Researcher: The target is the CRISPR-associated endoribonuclease Cas2: MYVILVYDIGEKRVTRVLKACRAYLNWVQNSVFEGEISEAKLEELKLRLKKIMKEKEDAVLIYRLGDQRYMKKEVLGQEKSPLDTFL

The starting binder is a nanobody, numbered sequentially along its chain: EVQLVESGGGLVQPGRSLTLSCAASGFTNPIPAMGWYRQAPGKQRELVAAIIASIPYYADSVKGRFTISRDNAKNSIYLQMNSLRPEDTALYYCAADTFEYGRYYTYWGQGTQVTVSS

Backbone model:
Amino acid sequence: MYVILVYDIGEKRVTRVLKACRAYLNWVQNSVFEGEISEAKLEELKLRLKKIMKEKEDAVLIYRLGDQRYMKKEVLGQEKSPLDTFL
Amino acid sequence: EVQLVESGGGLVQPGRSLTLSCAASGFTNPIPAMGWYRQAPGKQRELVAAIIASIPYYADSVKGRFTISRDNAKNSIYLQMNSLRPEDTALYYCAADTFEYGRYYTYWGQGTQVTVSS
């Protein structure tokens, strides 16, 4: 399956996140990786990222490009809607 | 205030073309992904096209007929829809993914109707 991975990671952790992503995917630009990956390898990467991330400060967004009619999004970290609640 | 405003929808005959526009305003951070989704009555919303960073992606049903483009100076995306077919009839939504302080947000527009009919 093909994925595009985009992240927003704090300065103290970003080098470790970059190194983890490089083991599985190809660097495209700052905070962006892409490539073909198996489901098993993607789950392995997600576990590594969760060990590095601070859930309340960091986010990773994974676009899964499997079937051409569907793109699925996965979020590591917090997902918020502008209507949902901070006020 | 964050807003996505779509325009360019309408009623057209099969084989004709339309250009949809989506203007983004109120975003303070770069927008890593923007795209077009569509929903026909009684069907699930489906992805049509997206630009993720600088990488365009198309649903198979529209490849070769639709072209997505992005104007970073205007913070806008466009969908050129050629060779329209009745099955392209749907409400077309603009969407934008962004991060703010490590938090992920998806914003949606109100939609613009495209109707392809004789």

Where do they meet?

Modeller: Every structure and outcome here is a computational prediction about the interface, with nothing measured. The nanobody covers Cas2 strands carrying the hydrophobic residues I4, V6, V32, L61, Y63, M71 and V75. It also reaches the target's charged D8 and K73 and its loop from Q78 to K80.

Researcher: What does Y104A do in the binder's CDR3? The tyrosine touches target L61, V75 and E79, hydrogen-bonds to K73, and pairs its backbone with Q78 and K80.

Modeller: The modelled interface improves, and this mutant becomes the running best. Alanine retains target L61, V75 and the backbone bond to Q78. Binder T106 takes over the bond to target K73, while binder G102 loses one to target D8. Removing the ring may let T106 approach.

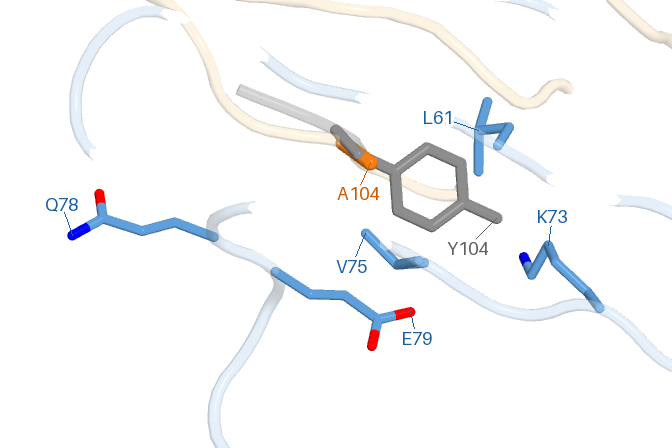
Y104A, with the old side chain gray, the new one orange, and target L61, K73, V75, Q78 and E79 blue. Only one of the repeated predictions is pictured each time, with dashes for its possible hydrogen bonds; the description keeps to bonds found in a majority of the models.

Researcher: And F99V? This CDR3 phenylalanine lies against target V6, Y7, D8, A59 and L61.

Modeller: The modelled interface deteriorates. Valine no longer reaches target V6 or Y7, and binder A53 loses target V32. The shorter side chain probably cannot span this patch.

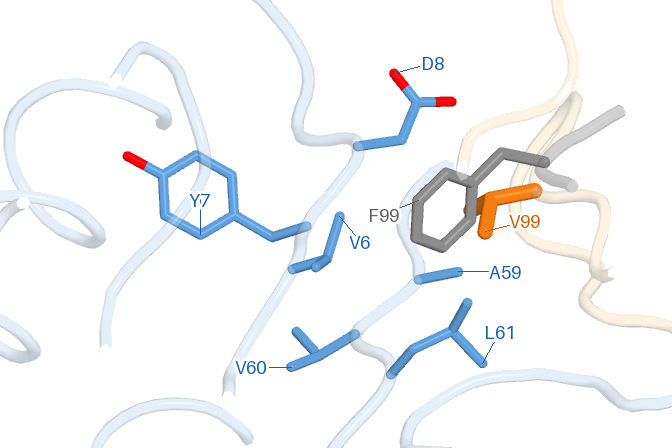
F99V beside target V6, Y7, D8, A59 and L61.

Researcher: The binder's own A59, in CDR2, has no consistent contact with Cas2. What about A59V?

Modeller: Little changes, so alanine stays. Valine also finds no lasting partner, although binder Y57 gains contact with target M71.

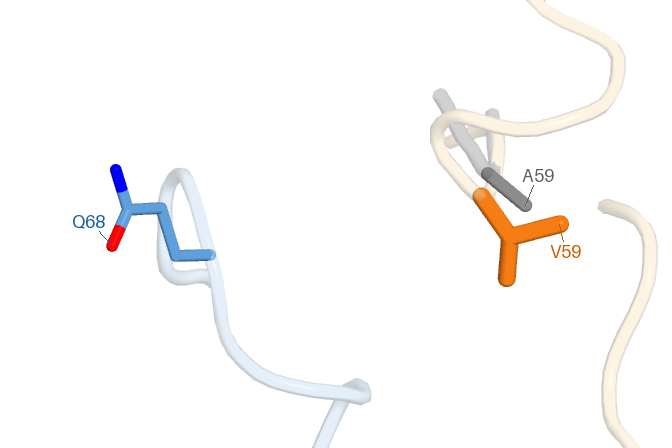
Binder A59V with target Q68.

Researcher: What about A104P+T106D in CDR3? A104 touches target L61 and V75 and bonds to the Q78 backbone, while T106 hydrogen-bonds to target K73.

Modeller: The modelled interface deteriorates sharply, and the binder cannot be placed reliably. Proline restricts the backbone and lacks an amide hydrogen, which could disturb pairing with the target loop, but this mutant cannot separate the two mutations.

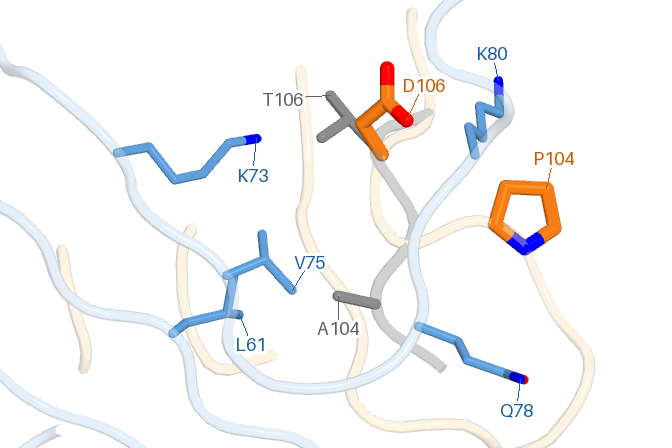
A104P+T106D laid onto the earlier pose, with target L61, K73, V75, Q78 and K80.

Researcher: And F99K+G102N, also in CDR3? F99 covers the patch around target V6 and L61, while G102 grazes target E57, D58, A59 and Q78.

Modeller: There is a large deterioration, with no dependable arrangement of the complex. Burying lysine's charge in a mostly hydrophobic patch is a plausible cause, though the asparagine may contribute.

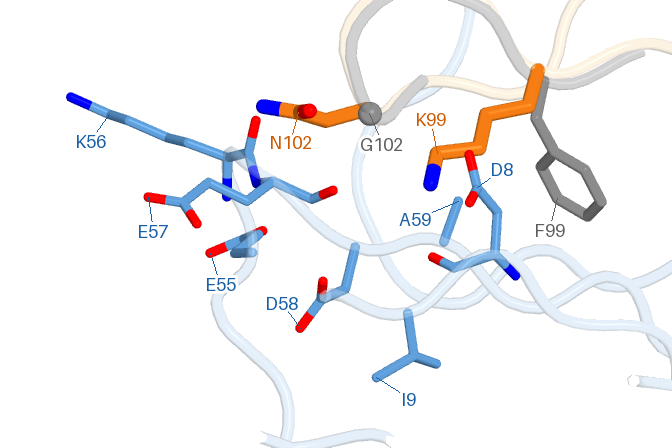
F99K+G102N laid onto the earlier pose, with target D8, E57, D58 and A59.

Researcher: How does A59P fare, at that CDR2 position without a regular target partner?

Modeller: The modelled interface holds level, and the mutation is not kept. Proline makes no persistent contact either, suggesting that this position contributes little.

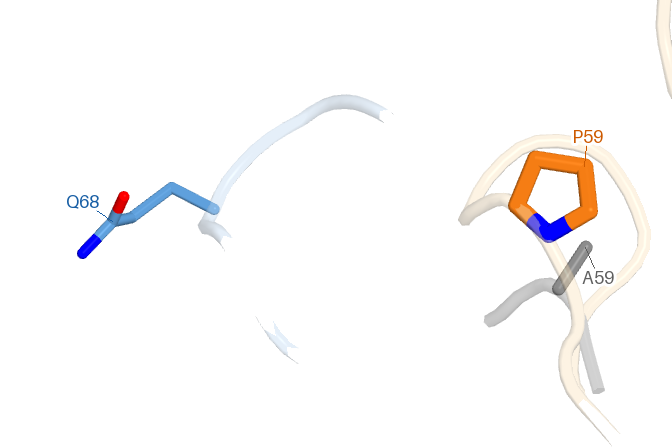
Binder A59P with target Q68.

Researcher: What does T106D do alone, replacing the threonine that bonds to target K73?

Modeller: It makes the modelled interface deteriorate. Aspartate might be expected to pair with lysine, yet it loses K73 and only brushes target K80 and S81. Binder G102 gains backbone bonds to target D8 and A59, apparently without compensating. The damage is milder than with A104P+T106D, so the proline probably added to it there.

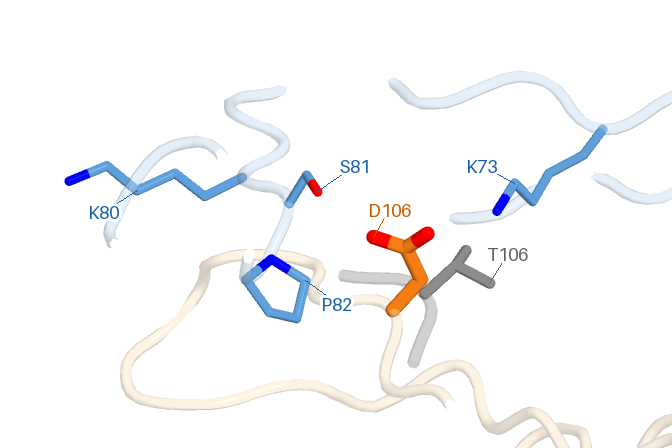
T106D with target K73, K80, S81 and P82.

Researcher: In CDR2, I52 rests against target I4, Y63 and M71. What happens with I52D?

Modeller: The modelled interface deteriorates severely, leaving no trustworthy placement. Aspartate probably pays heavily for shedding water against these hydrophobic side chains.

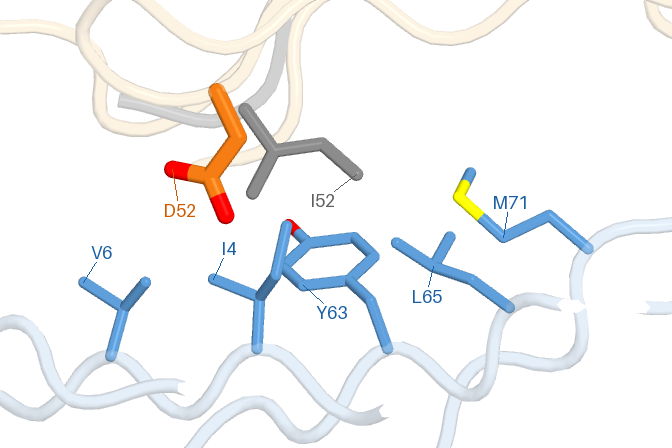
I52D laid onto the earlier pose, with target I4, V6, Y63, L65 and M71.

Researcher: And G102Y, where the glycine skims target E57, D58, A59 and Q78?

Modeller: This mutant's modelled interface deteriorates. Tyrosine settles against target E57, but P32 in the binder's CDR1 loses target V6. Accommodating the ring may shift the binder.

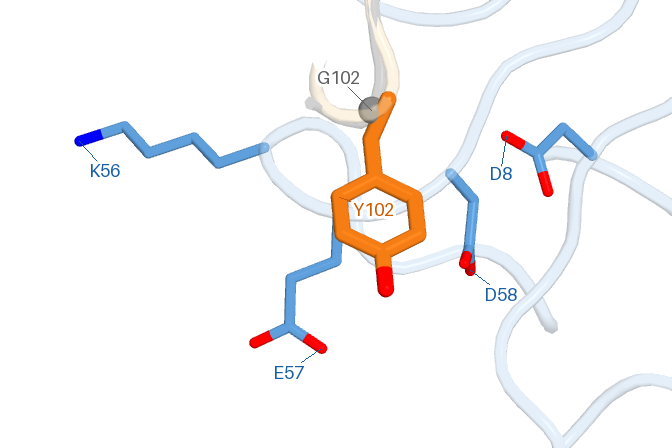
G102Y with target D8, K56, E57 and D58.

Researcher: What about F99Y+Y105W in CDR3? F99 contacts target V6, Y7, D8, A59 and L61, and Y105 leans on target K80.

Modeller: The modelled interface deteriorates. Y99 retains only target D8 and L61, and W105 has no stable partner. Binder P32 and A104 lose target V6 and L61, respectively, while framework Y37 and L47 gain target F86 and R69. The extra bulk may reseat the binder, but neither mutation can be singled out.

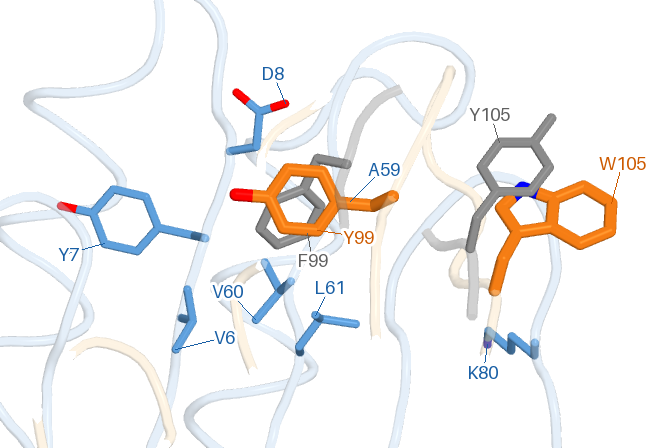
F99Y+Y105W with target V6, Y7, D8, L61 and K80.

Researcher: And I55T+Y105V? In the running best, CDR2's I55 touches target I4, and Y105 touches target K80.

Modeller: Together they improve the modelled interface, so both join Y104A in the running best. The smaller residues keep those partners, while binder Y57 gains contact with target Y70 and M71 and a hydrogen bond to the R69 backbone. CDR2 may sit more comfortably, though either mutation could be responsible.

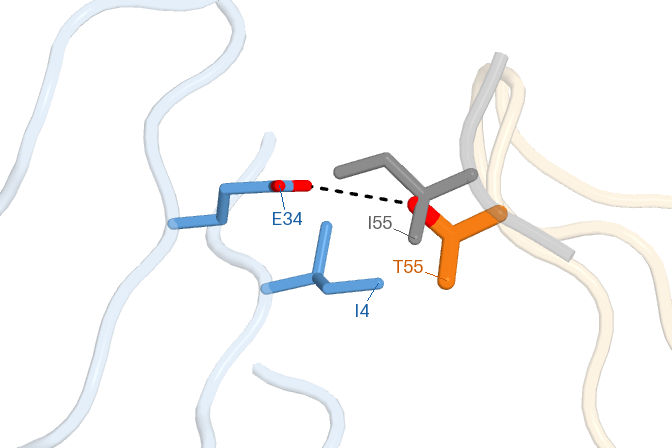
I55T with target I4 and E34.

Researcher: G102 now lies lightly against target D8 and K56 through A59. What does G102R do?

Modeller: The modelled interface deteriorates, even though arginine forms a salt bridge with target D8, contacts I9, G10 and E57, and bonds backbone to backbone with A59. Binder Y57 loses its bond to target R69. Together with G102Y, this suggests that glycine's small size or flexibility matters more than added contacts.

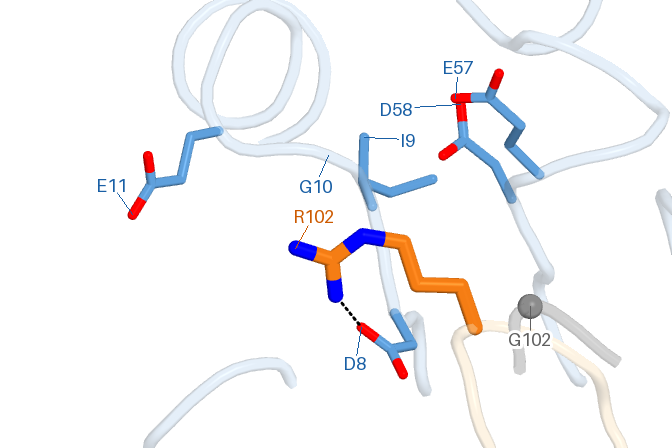
G102R with target D8, I9, G10 and E57.

Researcher: What about A104N? The alanine touches target L61 and V75, and its backbone now pairs with Q78 and K80.

Modeller: With asparagine, the modelled interface deteriorates. It keeps those contacts, adds target E79 and hydrogen-bonds to K73, while binder T106 loses K73 and touches target F86. Tyrosine at 104 also bonded to K73, so a residue that leaves this lysine to T106 seems preferable.

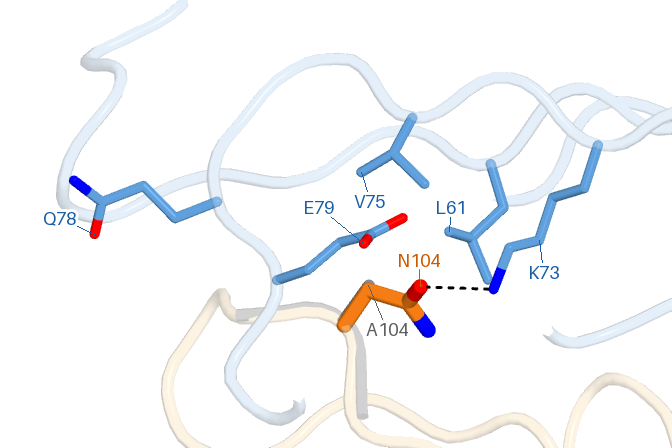
A104N with target L61, K73, V75, Q78 and E79.

Researcher: In CDR1, A33 sits against target Y63. How does A33T compare?

Modeller: The result is about the same, and alanine stays. Threonine keeps the contact and adds a hydrogen bond to Y63, which may merely replace bonds to water.

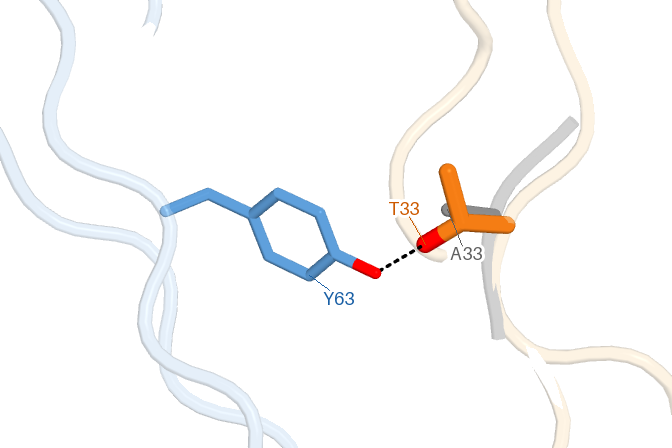
A33T with target Y63.

Researcher: And Y57H+D97A? CDR2's Y57 contacts target L65, Y70 and M71 and bonds to the R69 and M71 backbones. CDR3's D97 hydrogen-bonds to target Y63 and forms a salt bridge with K73.

Modeller: The modelled interface deteriorates greatly, and the binder's position becomes uncertain. Alanine cannot supply aspartate's polar interactions, and histidine offers less hydrophobic surface than tyrosine. Either loss could matter.

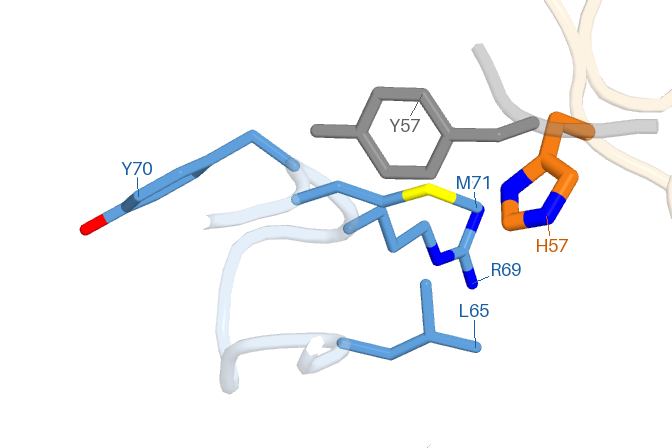
Y57H with target L65, R69, Y70 and M71.

Researcher: What does Y57L do, replacing that same tyrosine against target L65, Y70 and M71?

Modeller: It leaves the modelled interface essentially unchanged and is not carried forward. Leucine retains target L65 and M71 without Y70 or the hydrogen bonds, so hydrophobic contact may suffice.

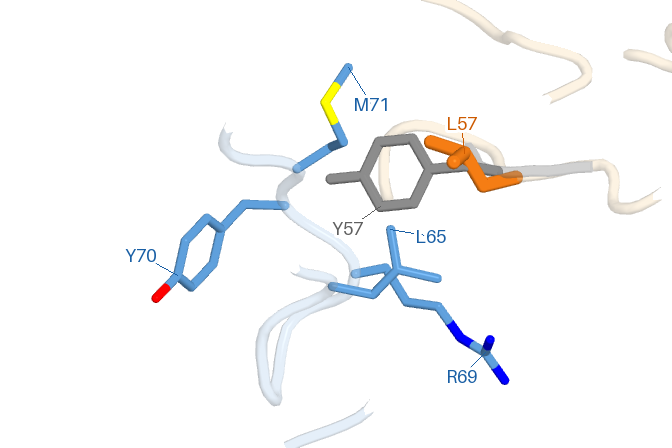
Y57L with target L65, R69, Y70 and M71.

Researcher: And Y57F, which removes the hydroxyl from the tyrosine bonding to the target's R69 and M71 backbones?

Modeller: Again there is no clear change, and tyrosine stays. Phenylalanine keeps target L65, Y70 and M71, so the hydrogen bonds look dispensable. That tolerance casts suspicion on D97A in the double mutant, although histidine alone remains untested.

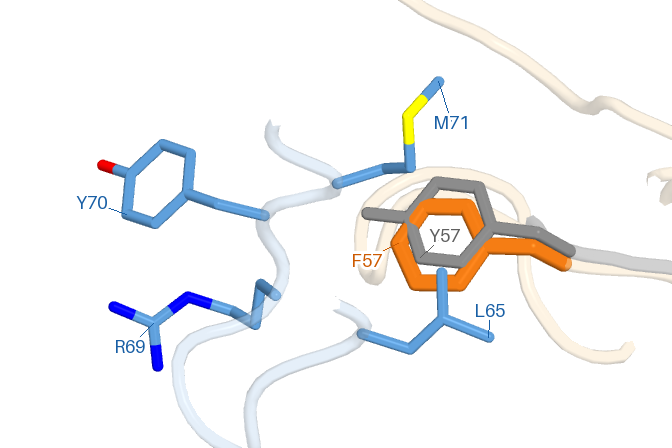
Y57F with target L65, R69, Y70 and M71.

Researcher: A53 in CDR2 touches target V32. What happens with A53I?

Modeller: The modelled interface improves, making this the running best. Isoleucine keeps target V32 and reaches V6, probably filling hydrophobic space that alanine leaves open.

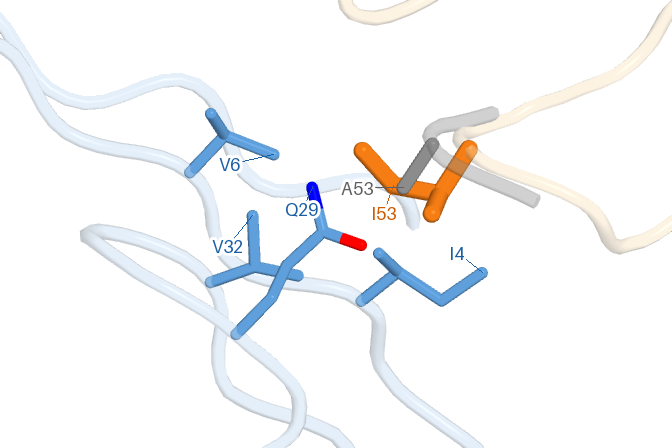
A53I with target I4, V6, Q29 and V32.

Researcher: And T55M, where the threonine contacts target I4?

Modeller: The modelled interface is much the same, so threonine stays. Methionine reaches target Y2 as well as I4, and the contacts do not explain why this brings no gain.

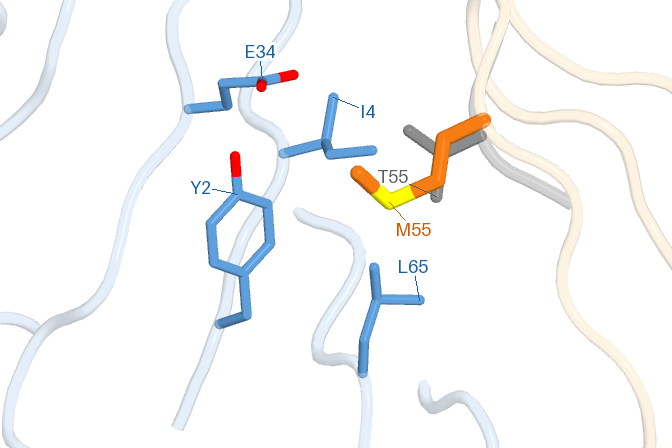
T55M with target Y2, I4, E34 and L65.

Researcher: Which design ranks highest overall?

Modeller: A53I+I55T+Y104A+Y105V, whose modelled interface is greatly improved over the start and is predicted with confidence: EVQLVESGGGLVQPGRSLTLSCAASGFTNPIPAMGWYRQAPGKQRELVAAIIISTPYYADSVKGRFTISRDNAKNSIYLQMNSLRPEDTALYYCAADTFEYGRAVTYWGQGTQVTVSS

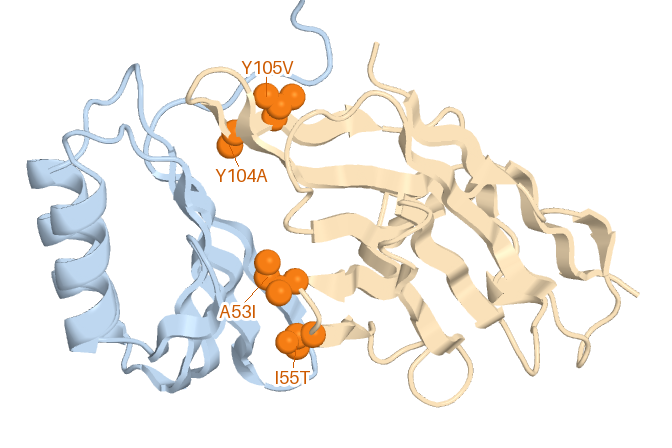
The final complex, with Cas2 pale blue, the nanobody pale orange, and side chains that differ from the start as orange spheres.

Researcher: What does this target want from a binder?

Modeller: The predictions favor hydrophobic coverage of its strands. Binder F99 spans the patch from target V6 to L61, I52 meets target I4 and Y63, and I53 meets target V6 and V32. Binder P32, A33 and framework L47 extend that surface. At binder position 57, near target M71, tyrosine, phenylalanine and leucine serve about equally.

They also favor a particular polar arrangement around target K73: a salt bridge from binder D97, which also bonds to target Y63, and a hydrogen bond from binder T106. Alanine suits binder position 104, with its backbone paired to target Q78 and K80, and glycine suits 102. Binder T55 and V105 are favored as a pair, with methionine also tolerated at 55, while the mutations at binder 33 and 59 make little difference.

The predictions disfavor charge in the hydrophobic patch, valine at binder 99, bulky residues at 102, tyrosine, asparagine or probably proline at 104, and aspartate at 106. An added hydrogen bond or salt bridge does not by itself improve the modelled interface, especially when another contact is lost in exchange.